Changing a nanobody against an SsgA family regulator

The target is an SsgA family sporulation/cell division regulator from Actinomycetes.

Target sequence: MSHEEEFGFAFEERYRPLLAVLGVRPSTCRLTLTDEVLRVRFGPWLVLSPRHNVTGAEPSGPFSPLKAIGVHVSLADGGLTFGSSTTQGVCICFRRSVSGSEPLGLLRHPALTVTVEDPARLIALLTSESRPACP

Starting nanobody: QVQLVESGGGLVQAGGSLRLSCAASGSISNVKAAGWYRQAPGKQRELVATILNSGSTYYADSVKGRFTISRDNAKNTVYLQMNSLKPEDTAVYYCRHLIRRGSRSPAYWGQGTQVTVSS

Predicted starting complex, target first:
């Protein structure tokens, strides 16, 4: 019962109307971390990964709004961003790339950046054990 | 090559204070996050406090209000000020840094320092 950690997303007020058009609201965004699973819901988007597939996490940001607000895929490395604010986020790295940017699972992403509340806690939880460094 | 060296541990009476230091030796230029963890005998290692390069902090509920994490970037040193110590704070305290290396920020751990709080 007490093995589940939940994180809301930090929303900048000025981007709420745009995000709401995408179905992205505080009530539809949540990161859940258990001993076995990392689950990230961002409106209609969902990334699901085994906990052991996470190889690291680090703080990221600040961001340009054009690169962060909403759902973005980096052309440089294929990284996925779920962004609700521009000030700071967490980049989560995976051993095996994850899907979640589109419904067919055709696109794969080696990292996921999330603009969650309490990024220090998330990073601390994801890096509290001896884990391989992000590739 | 980076080595983290904790200092400031020891024996203290309940209600007392200690200040832990974690100095990085070697070439170090981009610490993304720093933190303190502790492990009592027979228990899992637990987070105590974390500070990000942005200045954002997090504290475990068991130490909130009593412990303060801080950073001196000029000295590449992270501190944990521990006040109002209790016997349950007895543990080996480990410092951990996330340090940028190329495109990634691996974790580096110190060897630990013993803190013992007598009743």
């Amino acid at each position: 019962m007490s093995h589940e950690e939940e994180f809301g997303f930090a929303f900048e007020e000025r981007y709420r109307p745009l995000l709401a058009v995408l179905g992205v609201r505080p009530s539809t965004c949540r990161l859940t971390l258990t001993d076995e699973v990392l689950r990230v819901r961002f409106g209609p988007w969902l990334v699901l990964s085994p906990r052991h597939n996470v190889t690291g996490a680090e703080p990221s940001g600040p961001f340009s709004p054009l690169k962060a607000i909403g759902v973005h895929v980096s052309l440089a490395d294929g990284g996925l961003t779920f962004g609700s604010s521009t000030t700071q986020g967490v980049c989560i790295c995976f051993r095996r790339s994850v899907s979640g940017s589109e419904p067919l699972g055709l696109l794969r992403h080696p990292a996921l950046t999330v603009t969650v509340e309490d990024p220090a806690r998330l990073i601390a939880l994801l890096t509290s054990e001896s884990r391989p460094a992000c590739p | 090559q980076v080595q983290l060296v904790e200092s400031g541990g020891g024996l203290v009476q309940a209600g007392g204070s200690l200040r832990l230091s974690c100095a990085a030796s070697g070439s170090i230029s981009n610490v993304k996050a720093a933190g303190w963890y502790r492990q009592a005998p027979g228990k899992q290692r637990e987070l105590v406090a974390t500070i990000l390069n942005s200045g954002s902090t997090y504290y475990a509920d068991s130490v909130k209000g009593r412990f303060t994490i801080s950073r001196d970037n000029a000295k590449n040193t992270v501190y944990l000020q521990m006040n109002s110590l209790k016997p349950e704070d007895t543990a080996v305290y480990y410092c951990r840094h996330l340090i940028r290396r190329g495109s990634r920020s691996p974790a580096y751990w110190g060897q630990g320092t013993q803190v013992t709080v007598s009743s």

All structures and outcomes here are computed, not measured, with each change's effect inferred from the predicted interface.

After N53R+Y58V, numbered sequentially along the chain, how well is the nanobody predicted to bind? Far less well than the starting design, which remains the reference, meaning the best so far. In the binder's CDR2 loop, Asn53 only grazes target Pro59, while Tyr58 rests against target Ala120 and Arg121. The variant has no reliable placement, possibly because valine cannot cover that helix as a ring does.

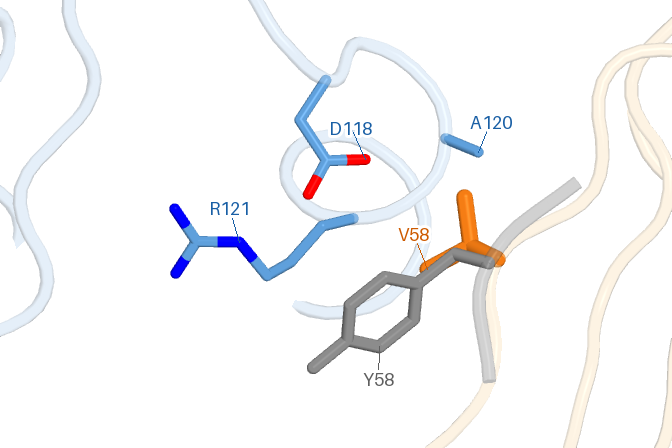
Y58V beside target Asp118, Ala120 and Arg121, with the old side chain gray, the new one orange and target residues blue. Each close-up shows one of several predicted models, with close polar atoms joined by dashes; some don't hold up in repeat predictions, and the text doesn't count them.

Does S56Y hurt or help predicted binding? It hurts badly. Binder Ser56 lightly brushes target Gln88 and Ala120. A much bulkier tyrosine may be hard to fit in this design, but there is no dependable structure to show why.

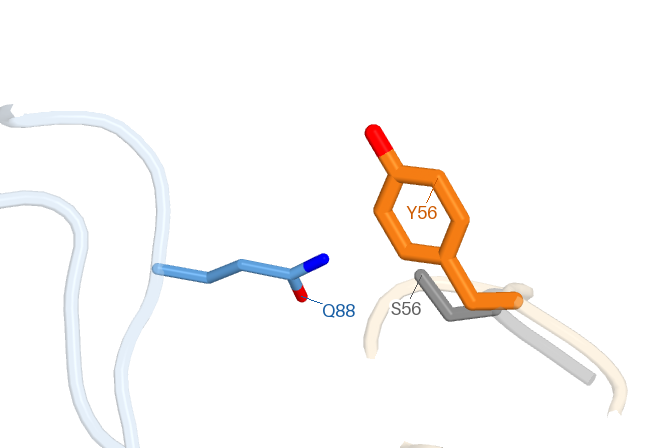
S56Y beside target Gln88.

Does Y58V+L98W raise predicted binding? No, it lowers it. The binder gives up the Tyr58 ring on target Ala120 and Arg121, along with Leu98, which lies against target Thr127 from CDR3. The new arrangement is uncertain, and either change could be responsible.

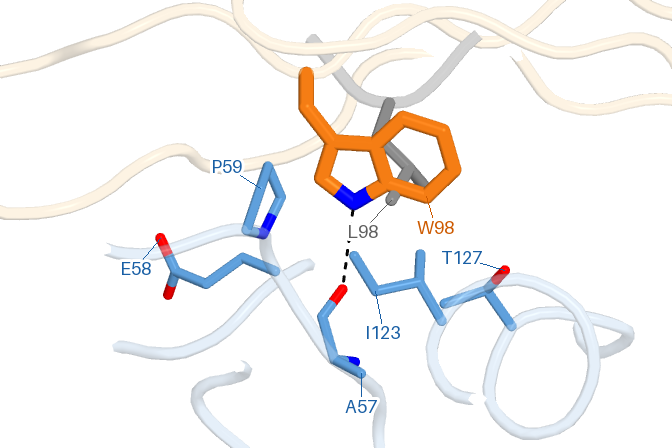
L98W among target Ala57, Glu58, Pro59, Ile123 and Thr127.

What does N53L+R96N do to predicted affinity? It reduces it. Binder Asn53 hardly meets the target, but Arg96 hydrogen-bonds to target Thr127. The shorter asparagine may not reach that partner, although the variant's contacts cannot be read with confidence.

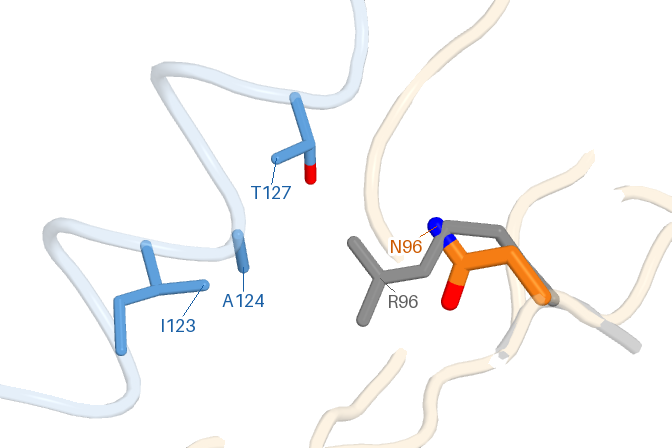
R96N near target Ile123, Ala124 and Thr127.

Would the S54L+Y58Q variant be expected to lose grip? Yes, a great deal, and it has no settled position. Leucine lacks the hydroxyl of binder Ser54, which hydrogen-bonds to target Gln88, and glutamine lacks the aromatic face of binder Tyr58. Both losses plausibly matter.

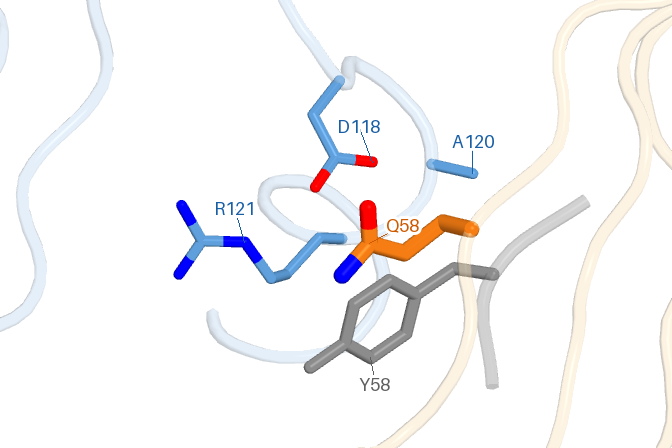
Y58Q beside target Asp118, Ala120 and Arg121.

After Y58A+L98F, how well is the nanobody predicted to bind? Far less well. Alanine removes most of the side chain covering target Ala120 and Arg121, while phenylalanine replaces the leucine on target Thr127. Without a trustworthy placement, the lost tyrosine is only a recurring suspect.

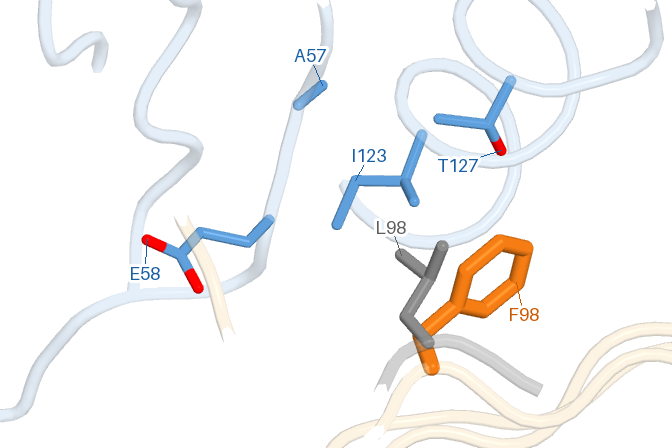
L98F among target Ala57, Glu58, Ile123 and Thr127.

Does S56Y+L98W hurt or help modelled binding? It helps, and this variant becomes the reference. Binder Tyr56 lies against target Gln88 and Pro119, where serine offered little. Binder Trp98 trades leucine's contact with target Thr127 for packing against Glu58, Pro59 and Ile123 and a hydrogen bond to the Ala57 backbone. Its broad ring and NH donor seem suited to bridging the target's strand and helix.

Elsewhere, binder Lys32 gains a hydrogen bond to the target's Gly61 backbone, binder Ala33 and Leu52 pick up target Pro59 and Gln88 respectively, and binder Ser105 loses a hydrogen bond to target Glu58. Since S56Y alone does badly, its effect appears to depend on context.

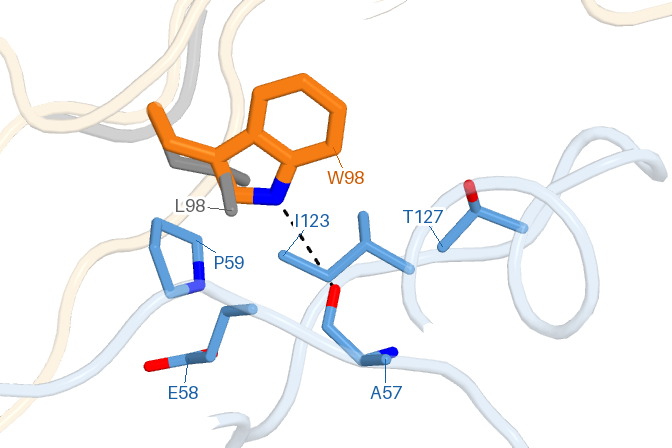
L98W with target Ala57, Glu58, Pro59, Ile123 and Thr127.

Does L52D raise predicted binding? No, it lowers it sharply. Binder Leu52 nestles against target Gln88, Pro119, Ala120 and Ile123. Aspartate brings a negative charge to this largely nonpolar patch, close to target Asp118, so repulsion and lost packing are likely causes. Other contacts shift too: binder Ala33 leaves target Pro59, and binder Tyr37 moves its hydrogen bond from target Thr127 to the Ala124 backbone.

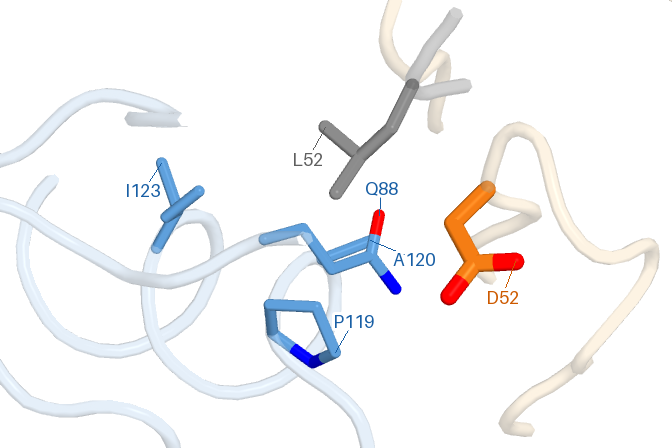
L52D among target Gln88, Pro119, Ala120 and Ile123.

What does Y58F+S105V do to computed affinity? It reduces it greatly, leaving no reliable complex. In the reference, binder Tyr58 covers target Ala120, Arg121 and Ala124, and the backbone of binder Ser105 hydrogen-bonds to target Glu58. Keeping a ring is not enough here: the tyrosine hydroxyl may matter, or branched valine may distort CDR3.

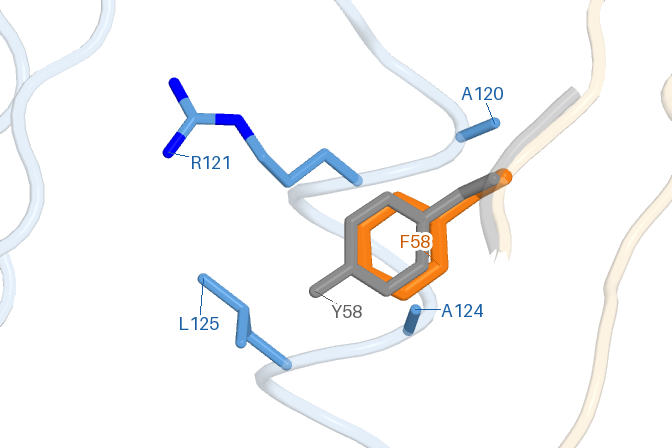
Y58F beside target Ala120, Arg121, Ala124 and Leu125.

Would the W98L+R104K variant be expected to lose grip? Yes, severely, and its position becomes uncertain. Lysine keeps the charge of binder Arg104, which lies against target Glu58, whereas leucine has neither tryptophan's breadth nor its donor for the target's Ala57 backbone. That makes W98L the likelier cause, though it is not isolated.

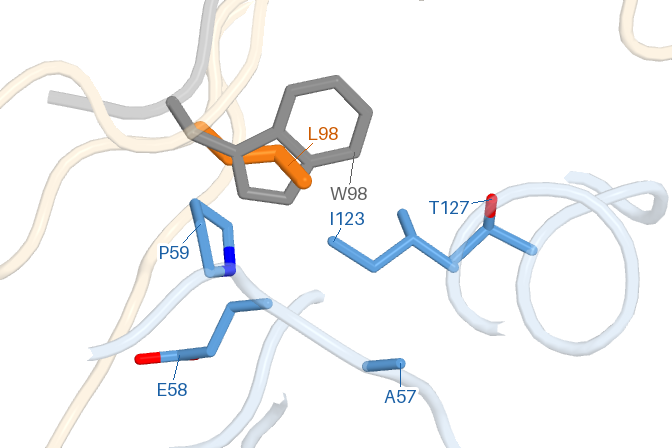
W98L among target Ala57, Glu58, Pro59, Ile123 and Thr127.

After S105Q, how well is the nanobody predicted to bind? Far less well, with no dependable placement. Binder Ser105 bonds to target Glu58 through its backbone, which glutamine could also do, so that contact alone does not explain the drop. The loop may have room only for a small side chain.

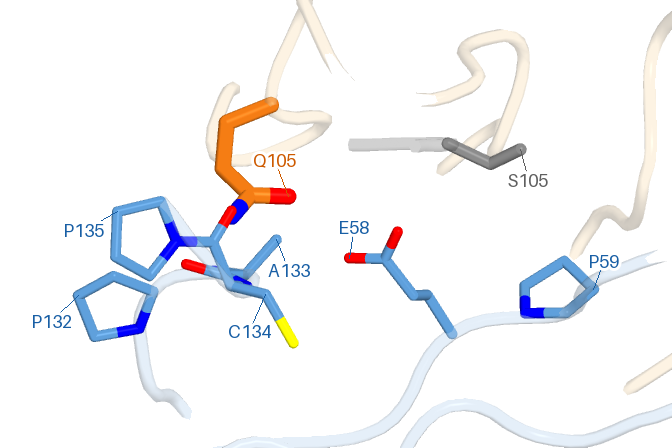
S105Q near target Glu58, Pro59 and Pro132 through Pro135.

Does W98L+R101E hurt or help predicted binding? It hurts greatly, and the new contacts are unclear. Binder Arg101 has no lasting contact with the target, so suspicion again falls on losing the Trp98 bridge. An indirect effect of the charge reversal remains possible.

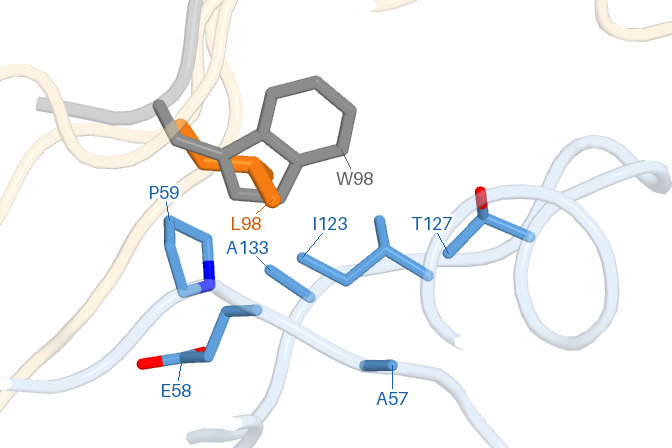
W98L with target Ala57, Glu58, Pro59, Ile123, Thr127 and Ala133.

Does K32R+Y56S raise modelled binding? No, it is about flat, and the reference stays. Binder Arg32, like lysine, touches target Pro59 and hydrogen-bonds to the Gly61 backbone. Binder Ser56 gives up tyrosine's packing and only skims target Asp118 and Ala120, while binder Leu52 and Arg45 also lose some packing. This suggests that Tyr56 is dispensable once Trp98 is present, unless Arg32 compensates.

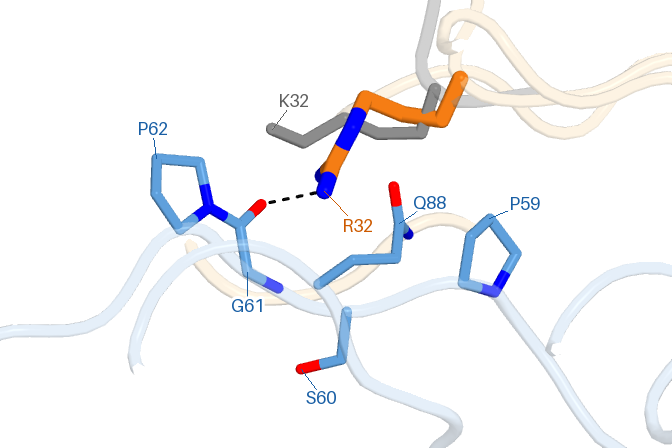
K32R near target Pro59, Ser60, Gly61, Pro62 and Gln88.

What does A34S+N53R do to predicted affinity? It raises it, and both changes join the reference. Neither binder position touches the target steadily before or after, so contacts do not explain the gain. With Arg53 tolerated here, Y58V looks the likelier problem in the earlier N53R+Y58V variant.

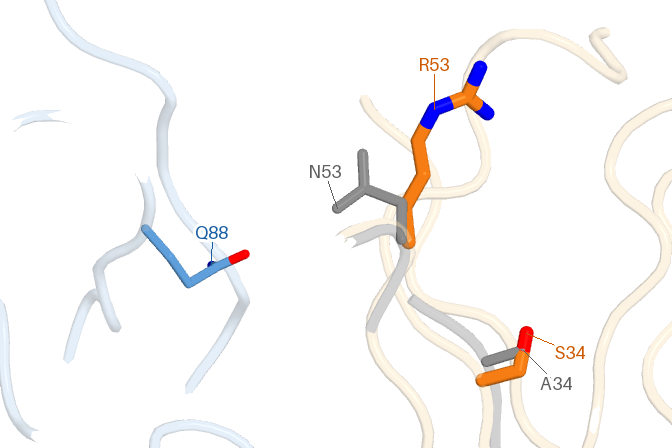
A34S+N53R with target Gln88.

Would the T50Y+R104S variant be expected to lose grip? Yes, a lot, and no clear arrangement emerges. Binder Thr50 just reaches target Ala120 and Ala124, so tyrosine might crowd that helix. Replacing binder Arg104 also takes a long, positive side chain away from target Glu58. Either could account for the loss.

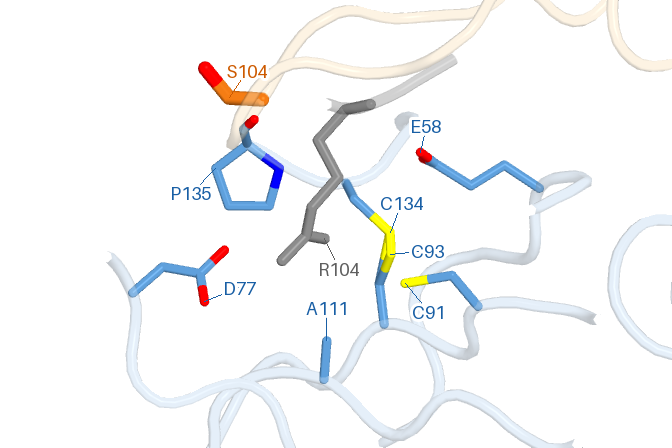
R104S with target Glu58, Cys134 and Pro135.

After Y58N+R104S, how well is the nanobody predicted to bind? Far less well. Small polar residues replace binder Tyr58 on the target helix and binder Arg104 beside target Glu58. Thinning both patches plausibly does the damage, though the variant cannot be placed reliably.

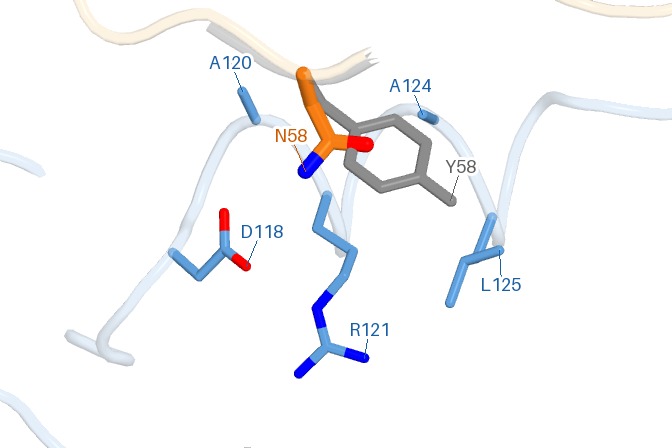
Y58N beside target Asp118, Ala120, Arg121, Ala124 and Leu125.

Does T57F hurt or help predicted binding? It helps, and the change is carried into the reference. Binder Phe57 only grazes target Ala120, just as threonine does, so the contacts leave this improvement unexplained.

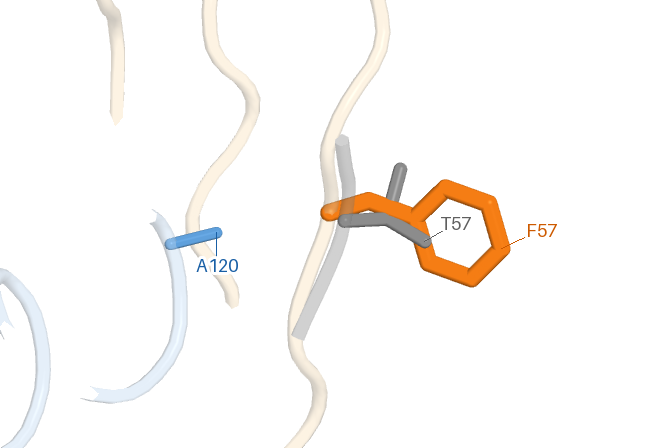
T57F beside target Ala120.

The best design overall carries A34S+N53R+S56Y+T57F+L98W. It is predicted to bind far better than the start, with a confidently modelled interface.

Final nanobody: QVQLVESGGGLVQAGGSLRLSCAASGSISNVKASGWYRQAPGKQRELVATILRSGYFYYADSVKGRFTISRDNAKNTVYLQMNSLKPEDTAVYYCRHWIRRGSRSPAYWGQGTQVTVSS

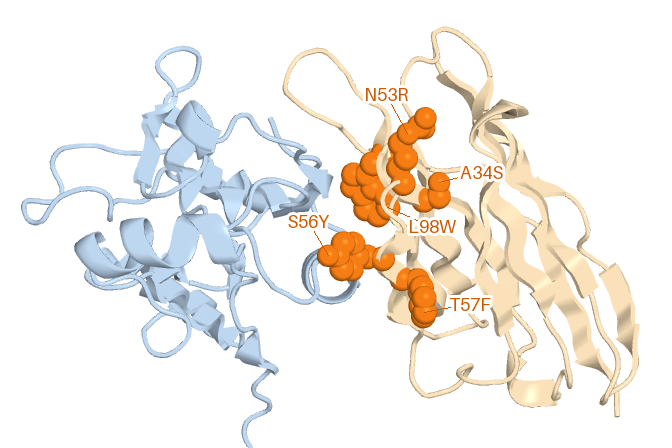
The whole final complex, with the target pale blue, the binder pale orange and side chains that differ from the start as orange spheres.

The predictions favor a binder that spans the target's Ala57 to Pro59 strand and the helix running from Pro119. Binder Trp98 joins them with a large ring and a hydrogen-bond donor. Along the helix, the favored binder residues are nonpolar Leu47 and Leu52, aromatic Tyr58, and Tyr37, which hydrogen-bonds to target Thr127.

Around that core, the binder keeps lysine or arginine at position 32 for the target's Gly61 backbone, Ser54 for target Gln88, and a small Ser105. Binder Arg104 forms a salt bridge with target Glu58 and a hydrogen bond to the Pro135 backbone in the final model. The binder's Ser34 and Arg53 as a pair, and Phe57, are favored without an evident contact to explain it, while Tyr56 may be optional.

The predictions argue most directly against aspartate at binder position 52 and glutamine at 105. They also disfavor every variant that replaces binder Tyr58, Arg96, Trp98 or Arg104, although each of those replacements comes paired with another change.